The target was an AMP-activated protein kinase glycogen-binding domain-containing protein.

Target sequence: MKWNRLRRKNMKTKGEKVYTSFELKAPSAEEVMVCGDFTEWESKARRLRRLKSGLWKATLKLPRGDHQYRFKVDGMWLNDPSCSGQIDNGLGGLNSIVTVE

Starting nanobody, numbered sequentially along the chain: QVQLQESGGGLVQAGGSLRLSCAKSGRDFIPYSMGWFRQAPGKEREFVAAINLLDGSTNYADSVKGRFTILRDKGMNTAYLQMNSLEPEDTAVYYCAATLGIGKFEEKVDFWGQGTQVTVSS

Modelled complex:
Amino acid sequence: MKWNRLRRKNMKTKGEKVYTSFELKAPSAEEVMVCGDFTEWESKARRLRRLKSGLWKATLKLPRGDHQYRFKVDGMWLNDPSCSGQIDNGLGGLNSIVTVE
Amino acid sequence: QVQLQESGGGLVQAGGSLRLSCAKSGRDFIPYSMGWFRQAPGKEREFVAAINLLDGSTNYADSVKGRFTILRDKGMNTAYLQMNSLEPEDTAVYYCAATLGIGKFEEKVDFWGQGTQVTVSS
């Protein structure tokens, strides 16, 4: 019996897309967008929908891996306050990082 | 690179008022919260006040409640600390601070200003 048991590892495929939620509590905001590598930044920015509680949400289907993004709240950039991963964006601010599993 | 710049410190007589300002660099970028700490000579840095920039909620140290008011501008680039009824015990270097994440303001400061001196003479 010579079957390679290591090939049985559960490996995630890079191309697989996974539903990913973006949420921000901003009860005073009039508009919340998410901008990231997956929206070509501002070009195809996604508008979040405001729930009754003042929570803003969108769900996007993203490839597995790391993605950089920011929120835009009434025209102002904000890092995701619920996200611990951040990287300097070279523009005087930071990008948030989400890992899609 | 986000930088915080304080202004408005100085010398004031007891019972007087001062207004501190903290301006954030990074143009269209806002932090999650902004606030103030202070450090008197020979003492540890202590929390003074904080404001959440998304919902406007505020929090104050007990020693300053009713005398100090934290405010934000409409553009969310500047925080203000209005300090009324100043006492000699308020003498300290006042530091602006900002946070990027959810959590207790005094435990999760991401950016500090350089500080501005406030001196209250008796």

Binding was never measured; all structures and outcomes described here were computed predictions.

## Mutant L54A

L54A was predicted to weaken binding greatly relative to the starting design, which served as the first reference. In the binder's CDR2, Leu54 had rested against target Leu24 and Leu78, and with alanine no reliable complex emerged. The methyl group was probably too short to cover these hydrophobic strand residues.

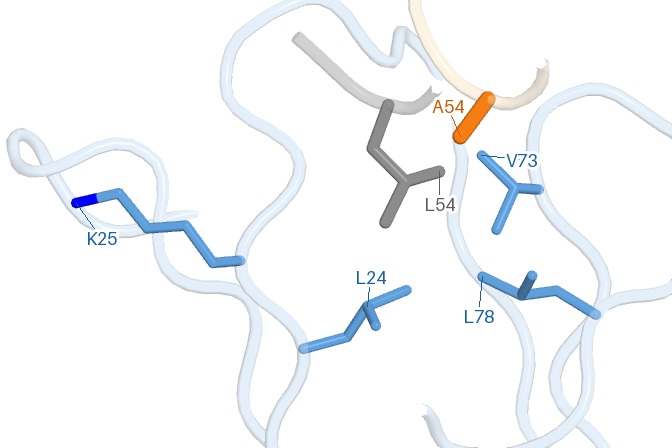
L54A, with the old side chain gray, the new one orange, and target residues including Leu24 and Leu78 blue. These views use one predicted model apiece and draw its polar contacts as dashes; the description keeps to bonds found in a majority of the models.

## Mutant F29I/I30V

F29I/I30V rendered the binder far less potent in predicted binding. In CDR1, Phe29 had lain against target Trp77 and Asn79, while Ile30 met target Met76 and Leu78 and shared a main-chain hydrogen bond with Trp77. The mutant could not be placed with confidence, perhaps because the smaller side chains filled the site poorly.

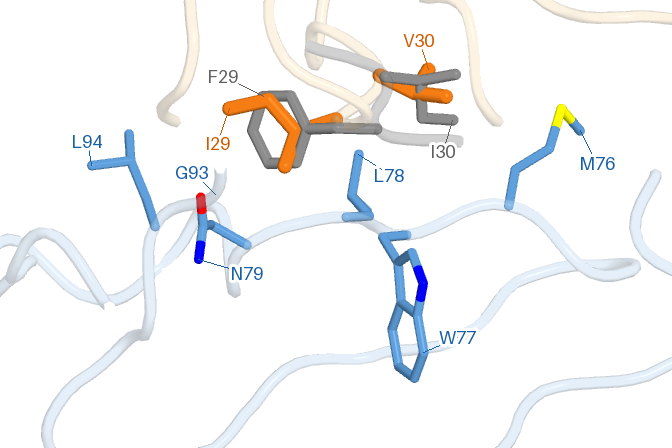
F29I/I30V beside target Met76, Trp77, Leu78 and Asn79.

## Mutant L100F/I102M

Carrying L100F/I102M, the binder was expected to engage the target much less readily. In CDR3, Leu100 had only grazed the target, whereas Ile102 contacted target Pro81 and Ser82 and hydrogen-bonded to Pro81, backbone to backbone. No dependable structure showed which edit was responsible.

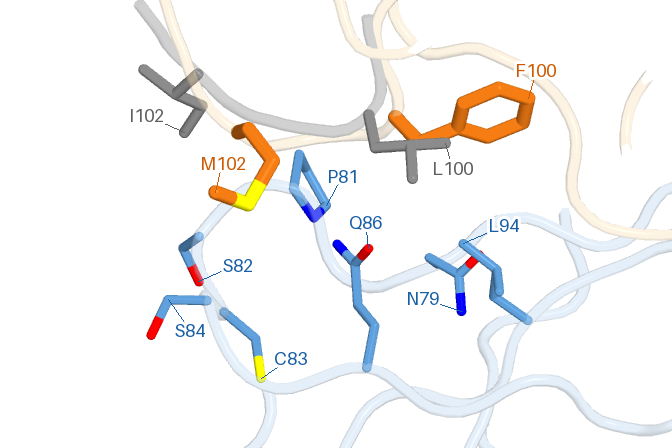
L100F/I102M overlaid on the reference pose, near target Pro81, Ser82 and Leu94.

## Mutant Y32W

As for Y32W, the binder ended up binding far worse in the model. Its Tyr32 had leaned on target Pro81, a common pairing of aromatic and proline rings. The mutant's position was uncertain, and the larger indole may not have fitted.

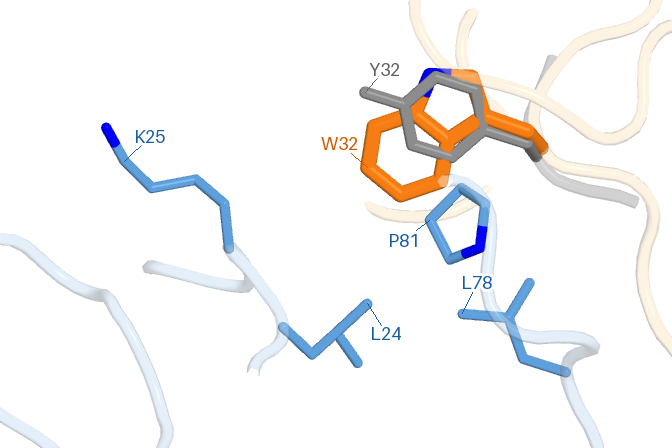
Y32W near target Leu78 and Pro81.

## Mutant L54F/D55E

The prediction was that L54F/D55E weakened binding. Binder Phe54 kept target Leu78 but exchanged Leu24 for Ala26 and Val73, and binder residue 55 moved from target Pro27 to Lys25. In CDR1, Asp28 lost its backbone hydrogen bond to target Trp77, and Ile30 parted from target Leu78, suggesting that a bulkier CDR2 displaced the neighboring loop.

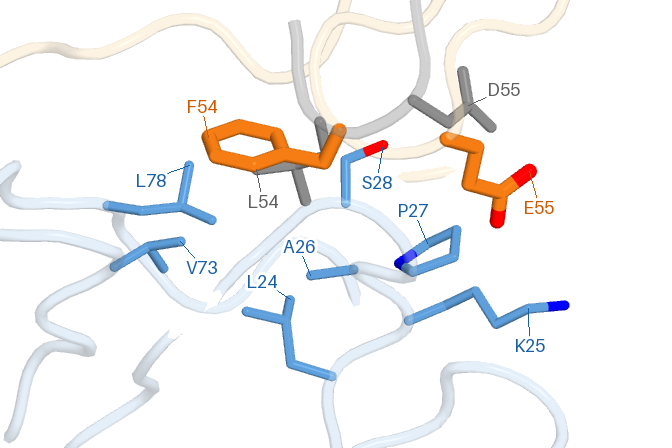
L54F/D55E among target Lys25, Ala26, Val73 and Leu78.

## Mutant D28Q

D28Q left the binder's computed potency about the same, and the edit was not kept. Binder Gln28 made the same main-chain hydrogen bond to target Trp77 as aspartate had. That bond uses no side-chain atoms, which probably explained the tolerance.

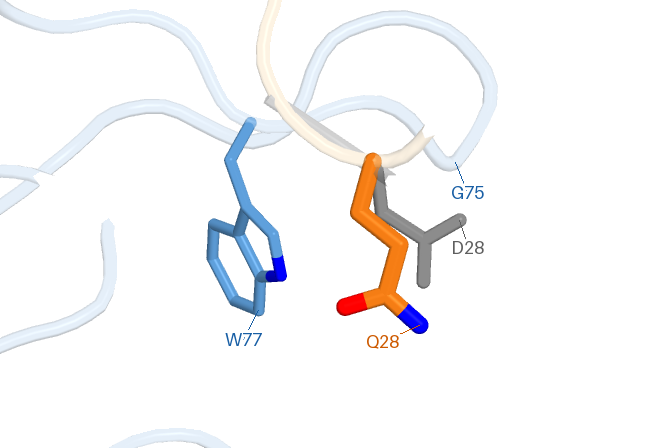
D28Q beside target Gly75 and Trp77.

## Mutant G26N/F29L

With G26N/F29L, the modelled binder bound less readily. Its Asn26 brushed target Gly92, where glycine had made no lasting contact, while its Leu29 retained target Trp77 but lost Asn79. Leucine may have covered less than the flat phenyl ring, although the edits were not separated.

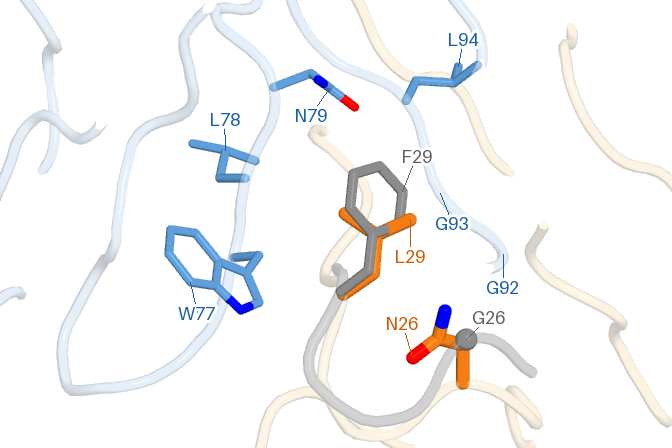
G26N/F29L near target Trp77, Asn79 and Gly92.

## Mutant G56L/I102E

In the case of G56L/I102E, predicted binding improved, and this mutant became the reference. Binder Leu56 lightly touched target Ser28, where glycine had lacked a steady partner. Binder Glu102 preserved isoleucine's contacts with target Pro81 and Ser82, including the backbone hydrogen bond. These small differences did not explain the gain or assign it to either edit.

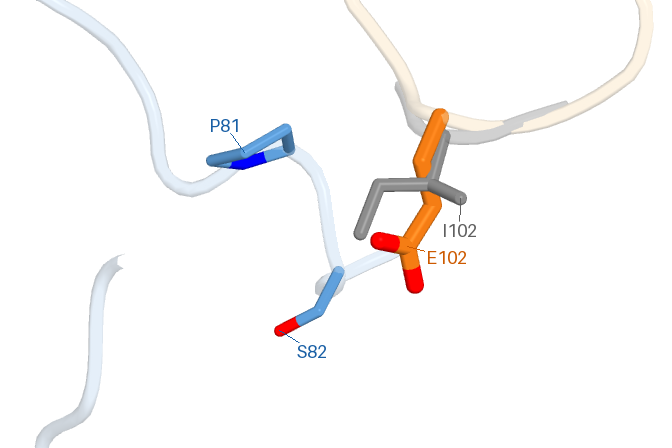
I102E beside target Pro81 and Ser82.

## Mutant L54E

L54E was expected to weaken binding severely. In the new reference, binder Leu54 sat among target Leu24, Ala26 and Leu78, and glutamate yielded no credible arrangement. Burying a carboxylate in this nonpolar patch would probably cost hydration without supplying a partner for the charge.

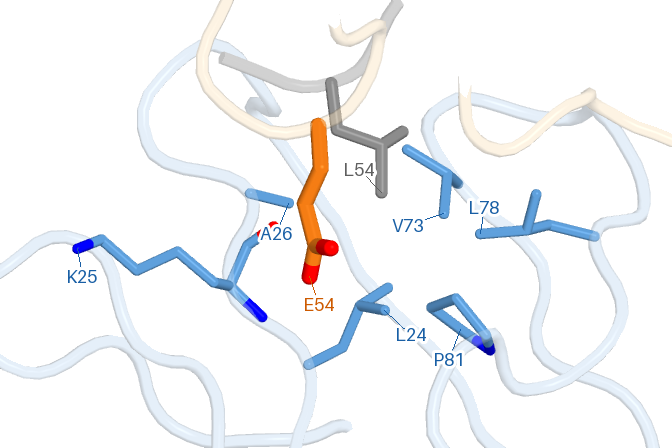
L54E overlaid on the reference pose, near target Leu24, Ala26 and Leu78.

## Mutant I30Y/Y32K

I30Y/Y32K made the binder much less potent by prediction. Its Ile30 had covered target Met76 and Leu78, and its Tyr32 target Pro81, but the mutant found no well-defined position. Crowding by the new tyrosine, loss of the ring beside the proline, or both could have contributed.

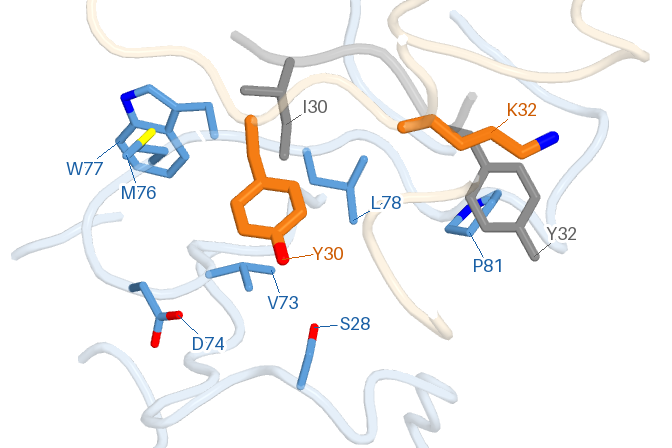
I30Y/Y32K near target Met76, Leu78 and Pro81.

## Mutant I30L/Y32W

Bearing I30L/Y32W, the binder was computed to bind far less readily. Whether these positions still reached target Met76, Leu78 and Pro81 could not be established. Y32W alone had been very damaging in the starting design, so the result said little about leucine at binder position 30.

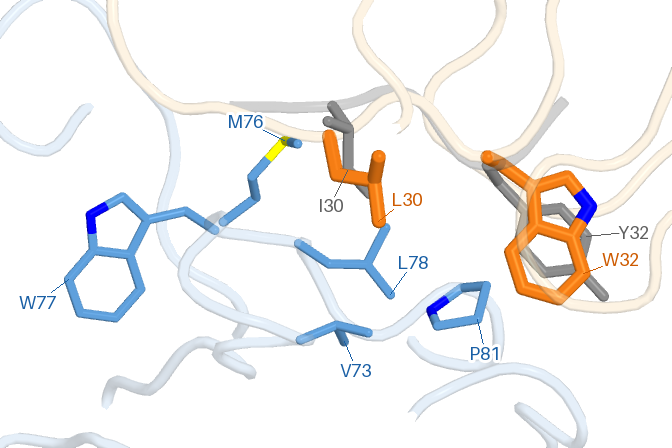
I30L/Y32W beside target Met76, Leu78 and Pro81.

## Mutant F29G/D55Y

As for F29G/D55Y, modelled binding ended up worse. Binder Gly29 lost target Asn79 and scarcely reached Trp77, while binder Tyr55 met target Lys25 as well as Pro27. Binder Asp28 gained a salt bridge to target Arg70, and binder Leu54 gained hydrogen bonding to target Ser28. However, the main-chain bonds from binder Gln1 to target Gly92 and from binder Asp28 to target Trp77 disappeared. The new contacts apparently did not repay the losses.

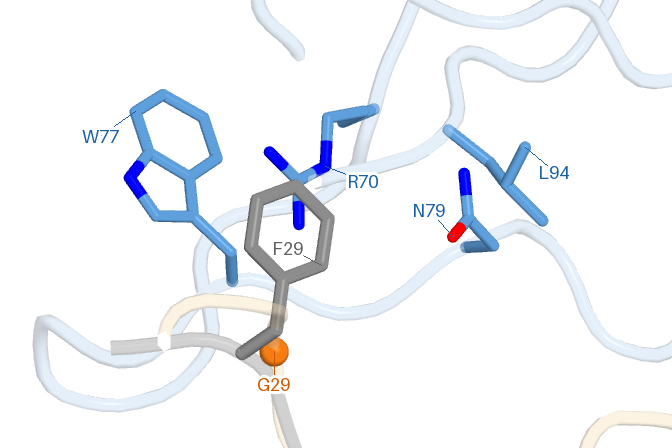
F29G near target Arg70, Trp77 and Asn79.

## Mutant F29L/L54T

F29L/L54T was forecast to weaken binding sharply. Binder Phe29 had covered target Trp77 and Asn79, and binder Leu54 the patch around target Leu78. No trustworthy complex resulted, plausibly because both loops gave up nonpolar surface at once.

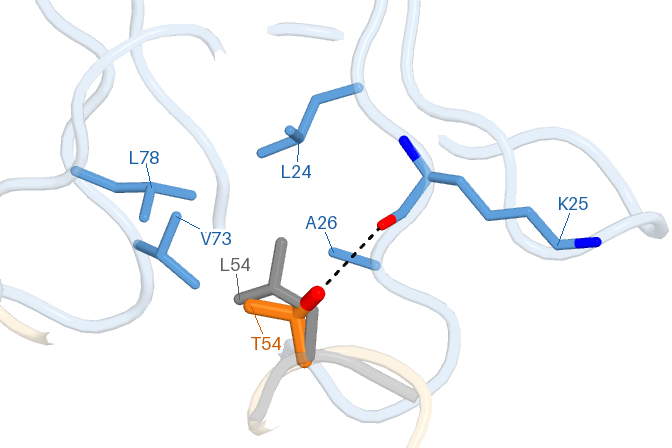
L54T among target Leu24, Ala26 and Leu78.

## Mutant D28N/Y32N

D28N/Y32N rendered the binder far less potent in the calculation. Binder Asp28 had bonded to the backbone of target Trp77, and binder Tyr32 had touched target Pro81; the new contacts were unresolved. Since position 28 had tolerated glutamine, loss of the tyrosine ring was the likelier cause, though unproven.

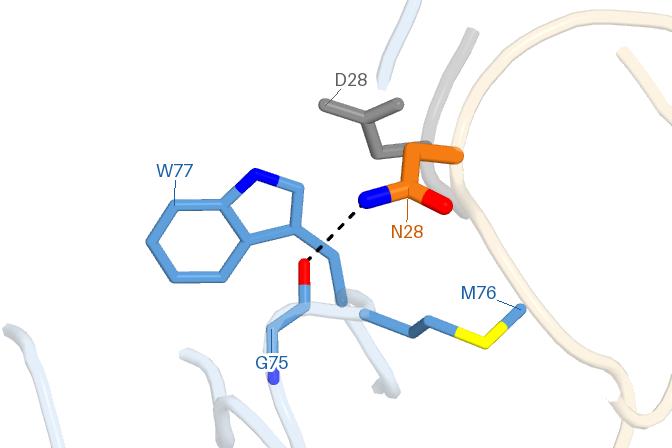
D28N beside target Gly75, Met76 and Trp77.

## Mutant I30H/L54M

With I30H/L54M, the binder was predicted to bind much less readily. Its His30 kept isoleucine's contacts and also pressed on target Trp77, which binder Phe29 ceased to cover. Binder Met54 lost target Leu24 but hydrogen-bonded through its backbone to target Ser28. The lost packing may have outweighed the additions, though neither edit could be singled out.

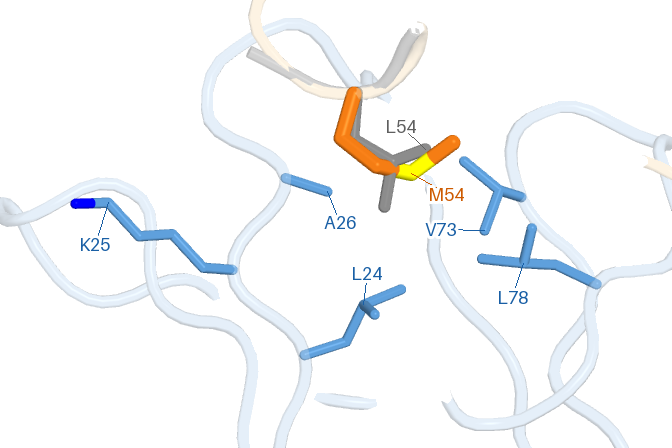
L54M near target Leu24, Ala26 and Leu78.

## Mutant G101P

For G101P, computed binding came out far worse. Binder Gly101 had only skimmed target Pro81, and the mutant had no convincing placement. Proline restricts the backbone and removes its amide hydrogen, which may have distorted CDR3.

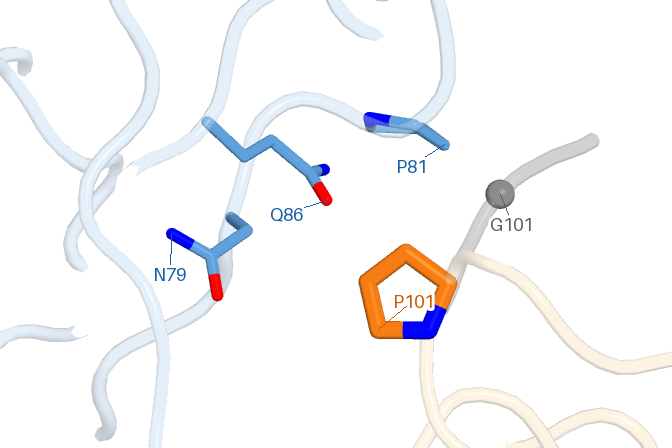
G101P beside target Asn79, Pro81 and Gln86.

## Mutant I30S

The model suggested that I30S weakened binding. Binder Ser30 retained the main-chain bond to target Trp77 and the contact with target Met76, but no longer reached Leu78. Isoleucine's hydrophobic bulk therefore seemed to add something that the backbone bond could not supply.

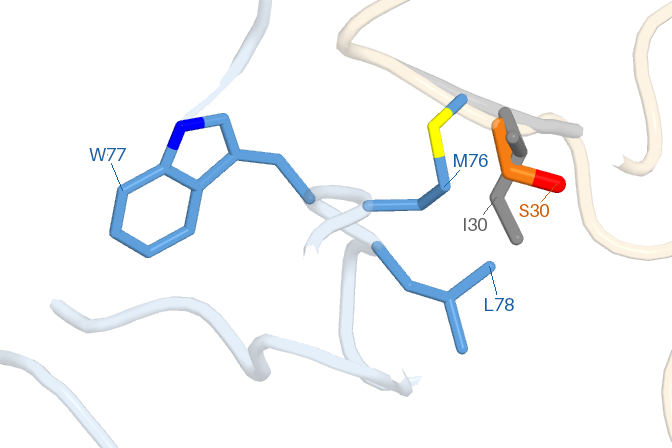
I30S beside target Met76, Trp77 and Leu78.

## Mutant G101N

Carrying G101N, the binder was expected to bind more readily, and the edit joined G56L/I102E in the reference. Where glycine had hardly met target Pro81, binder Asn101 hydrogen-bonded to target Gln86 and to the backbone of target Pro81 and Cys83. Its amide, both donor and acceptor, appeared well suited to these polar groups. Binder Phe29 also gained contact with target Gly93.

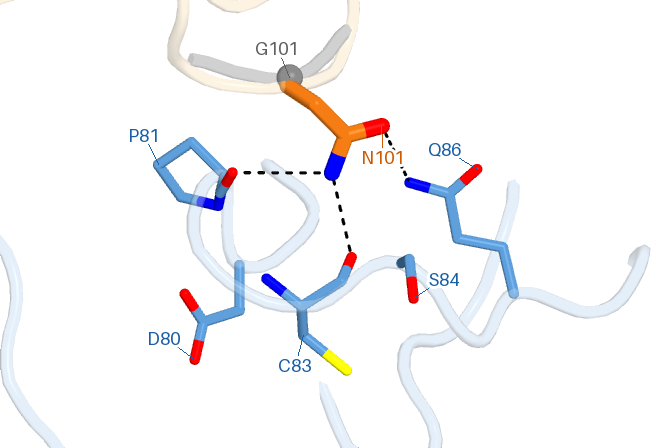
G101N among target Pro81, Cys83 and Gln86.

## Mutant D28T/F29L

As for D28T/F29L, predicted binding ended up far worse. Binder Thr28 lost the main-chain bond to target Trp77 and merely grazed it. Binder Phe29 had spanned target Trp77, Leu78, Asn79, Gly93 and Leu94, of which leucine kept only Leu78. Both losses probably loosened CDR1, in unknown proportions.

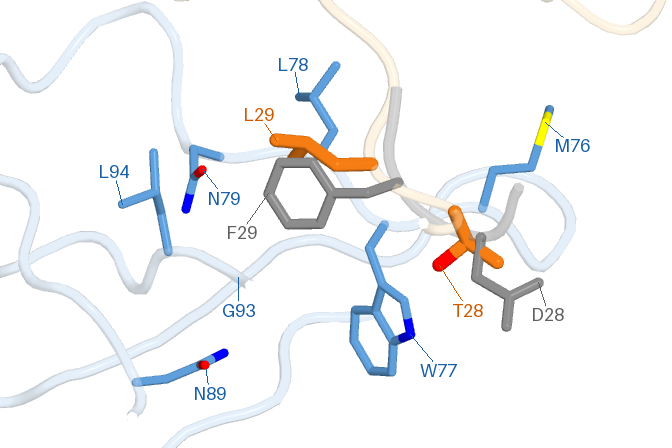
D28T/F29L near target Trp77, Leu78, Asn79 and Leu94.

## What the target favored

The best design carried G56L/G101N/I102E and was predicted to bind far better than the starting nanobody, with a confidently modelled interface.

Final sequence: QVQLQESGGGLVQAGGSLRLSCAKSGRDFIPYSMGWFRQAPGKEREFVAAINLLDLSTNYADSVKGRFTILRDKGMNTAYLQMNSLEPEDTAVYYCAATLNEGKFEEKVDFWGQGTQVTVSS

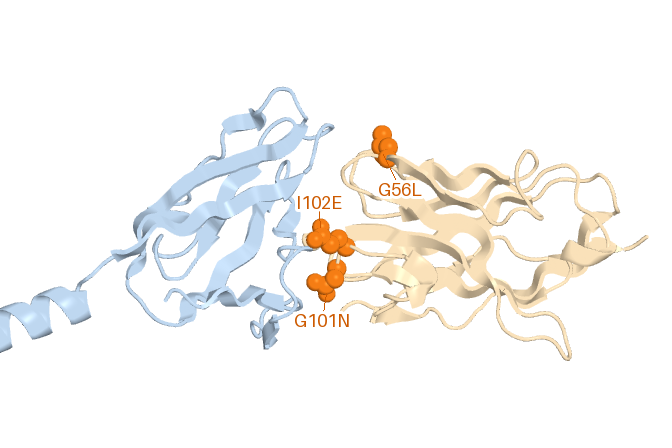
The final complex, with the target pale blue, the binder pale orange and the G56L/G101N/I102E side chains as orange spheres.

The predictions favored a binder whose CDR1 paired with the backbone of target Trp77 through positions 28 and 30, supported by hydrophobic packing. This meant an aromatic Phe29 across target Trp77 and its surroundings, Ile30 on target Met76 and Leu78, and Tyr32 against target Pro81. Binder position 28 accepted glutamine as well as aspartate. In CDR2, a medium-sized aliphatic Leu54 best suited target Leu24, Ala26 and Leu78, with binder Asp55 beside target Pro27. The binder's framework Met76 also met the target's own Met76.

In CDR3, the predictions favored Leu100 against target Leu94, a small amide at 101 to bond with the target's Pro81 loop and Gln86, and a main-chain bond from 102 to target Pro81. Binder Glu102 and Leu56 were supported only as a pair. The single edits to avoid were alanine or glutamate at 54, tryptophan at 32, serine at 30 and proline at 101. Every mutant that replaced Phe29 also fared worse, although each carried a second edit.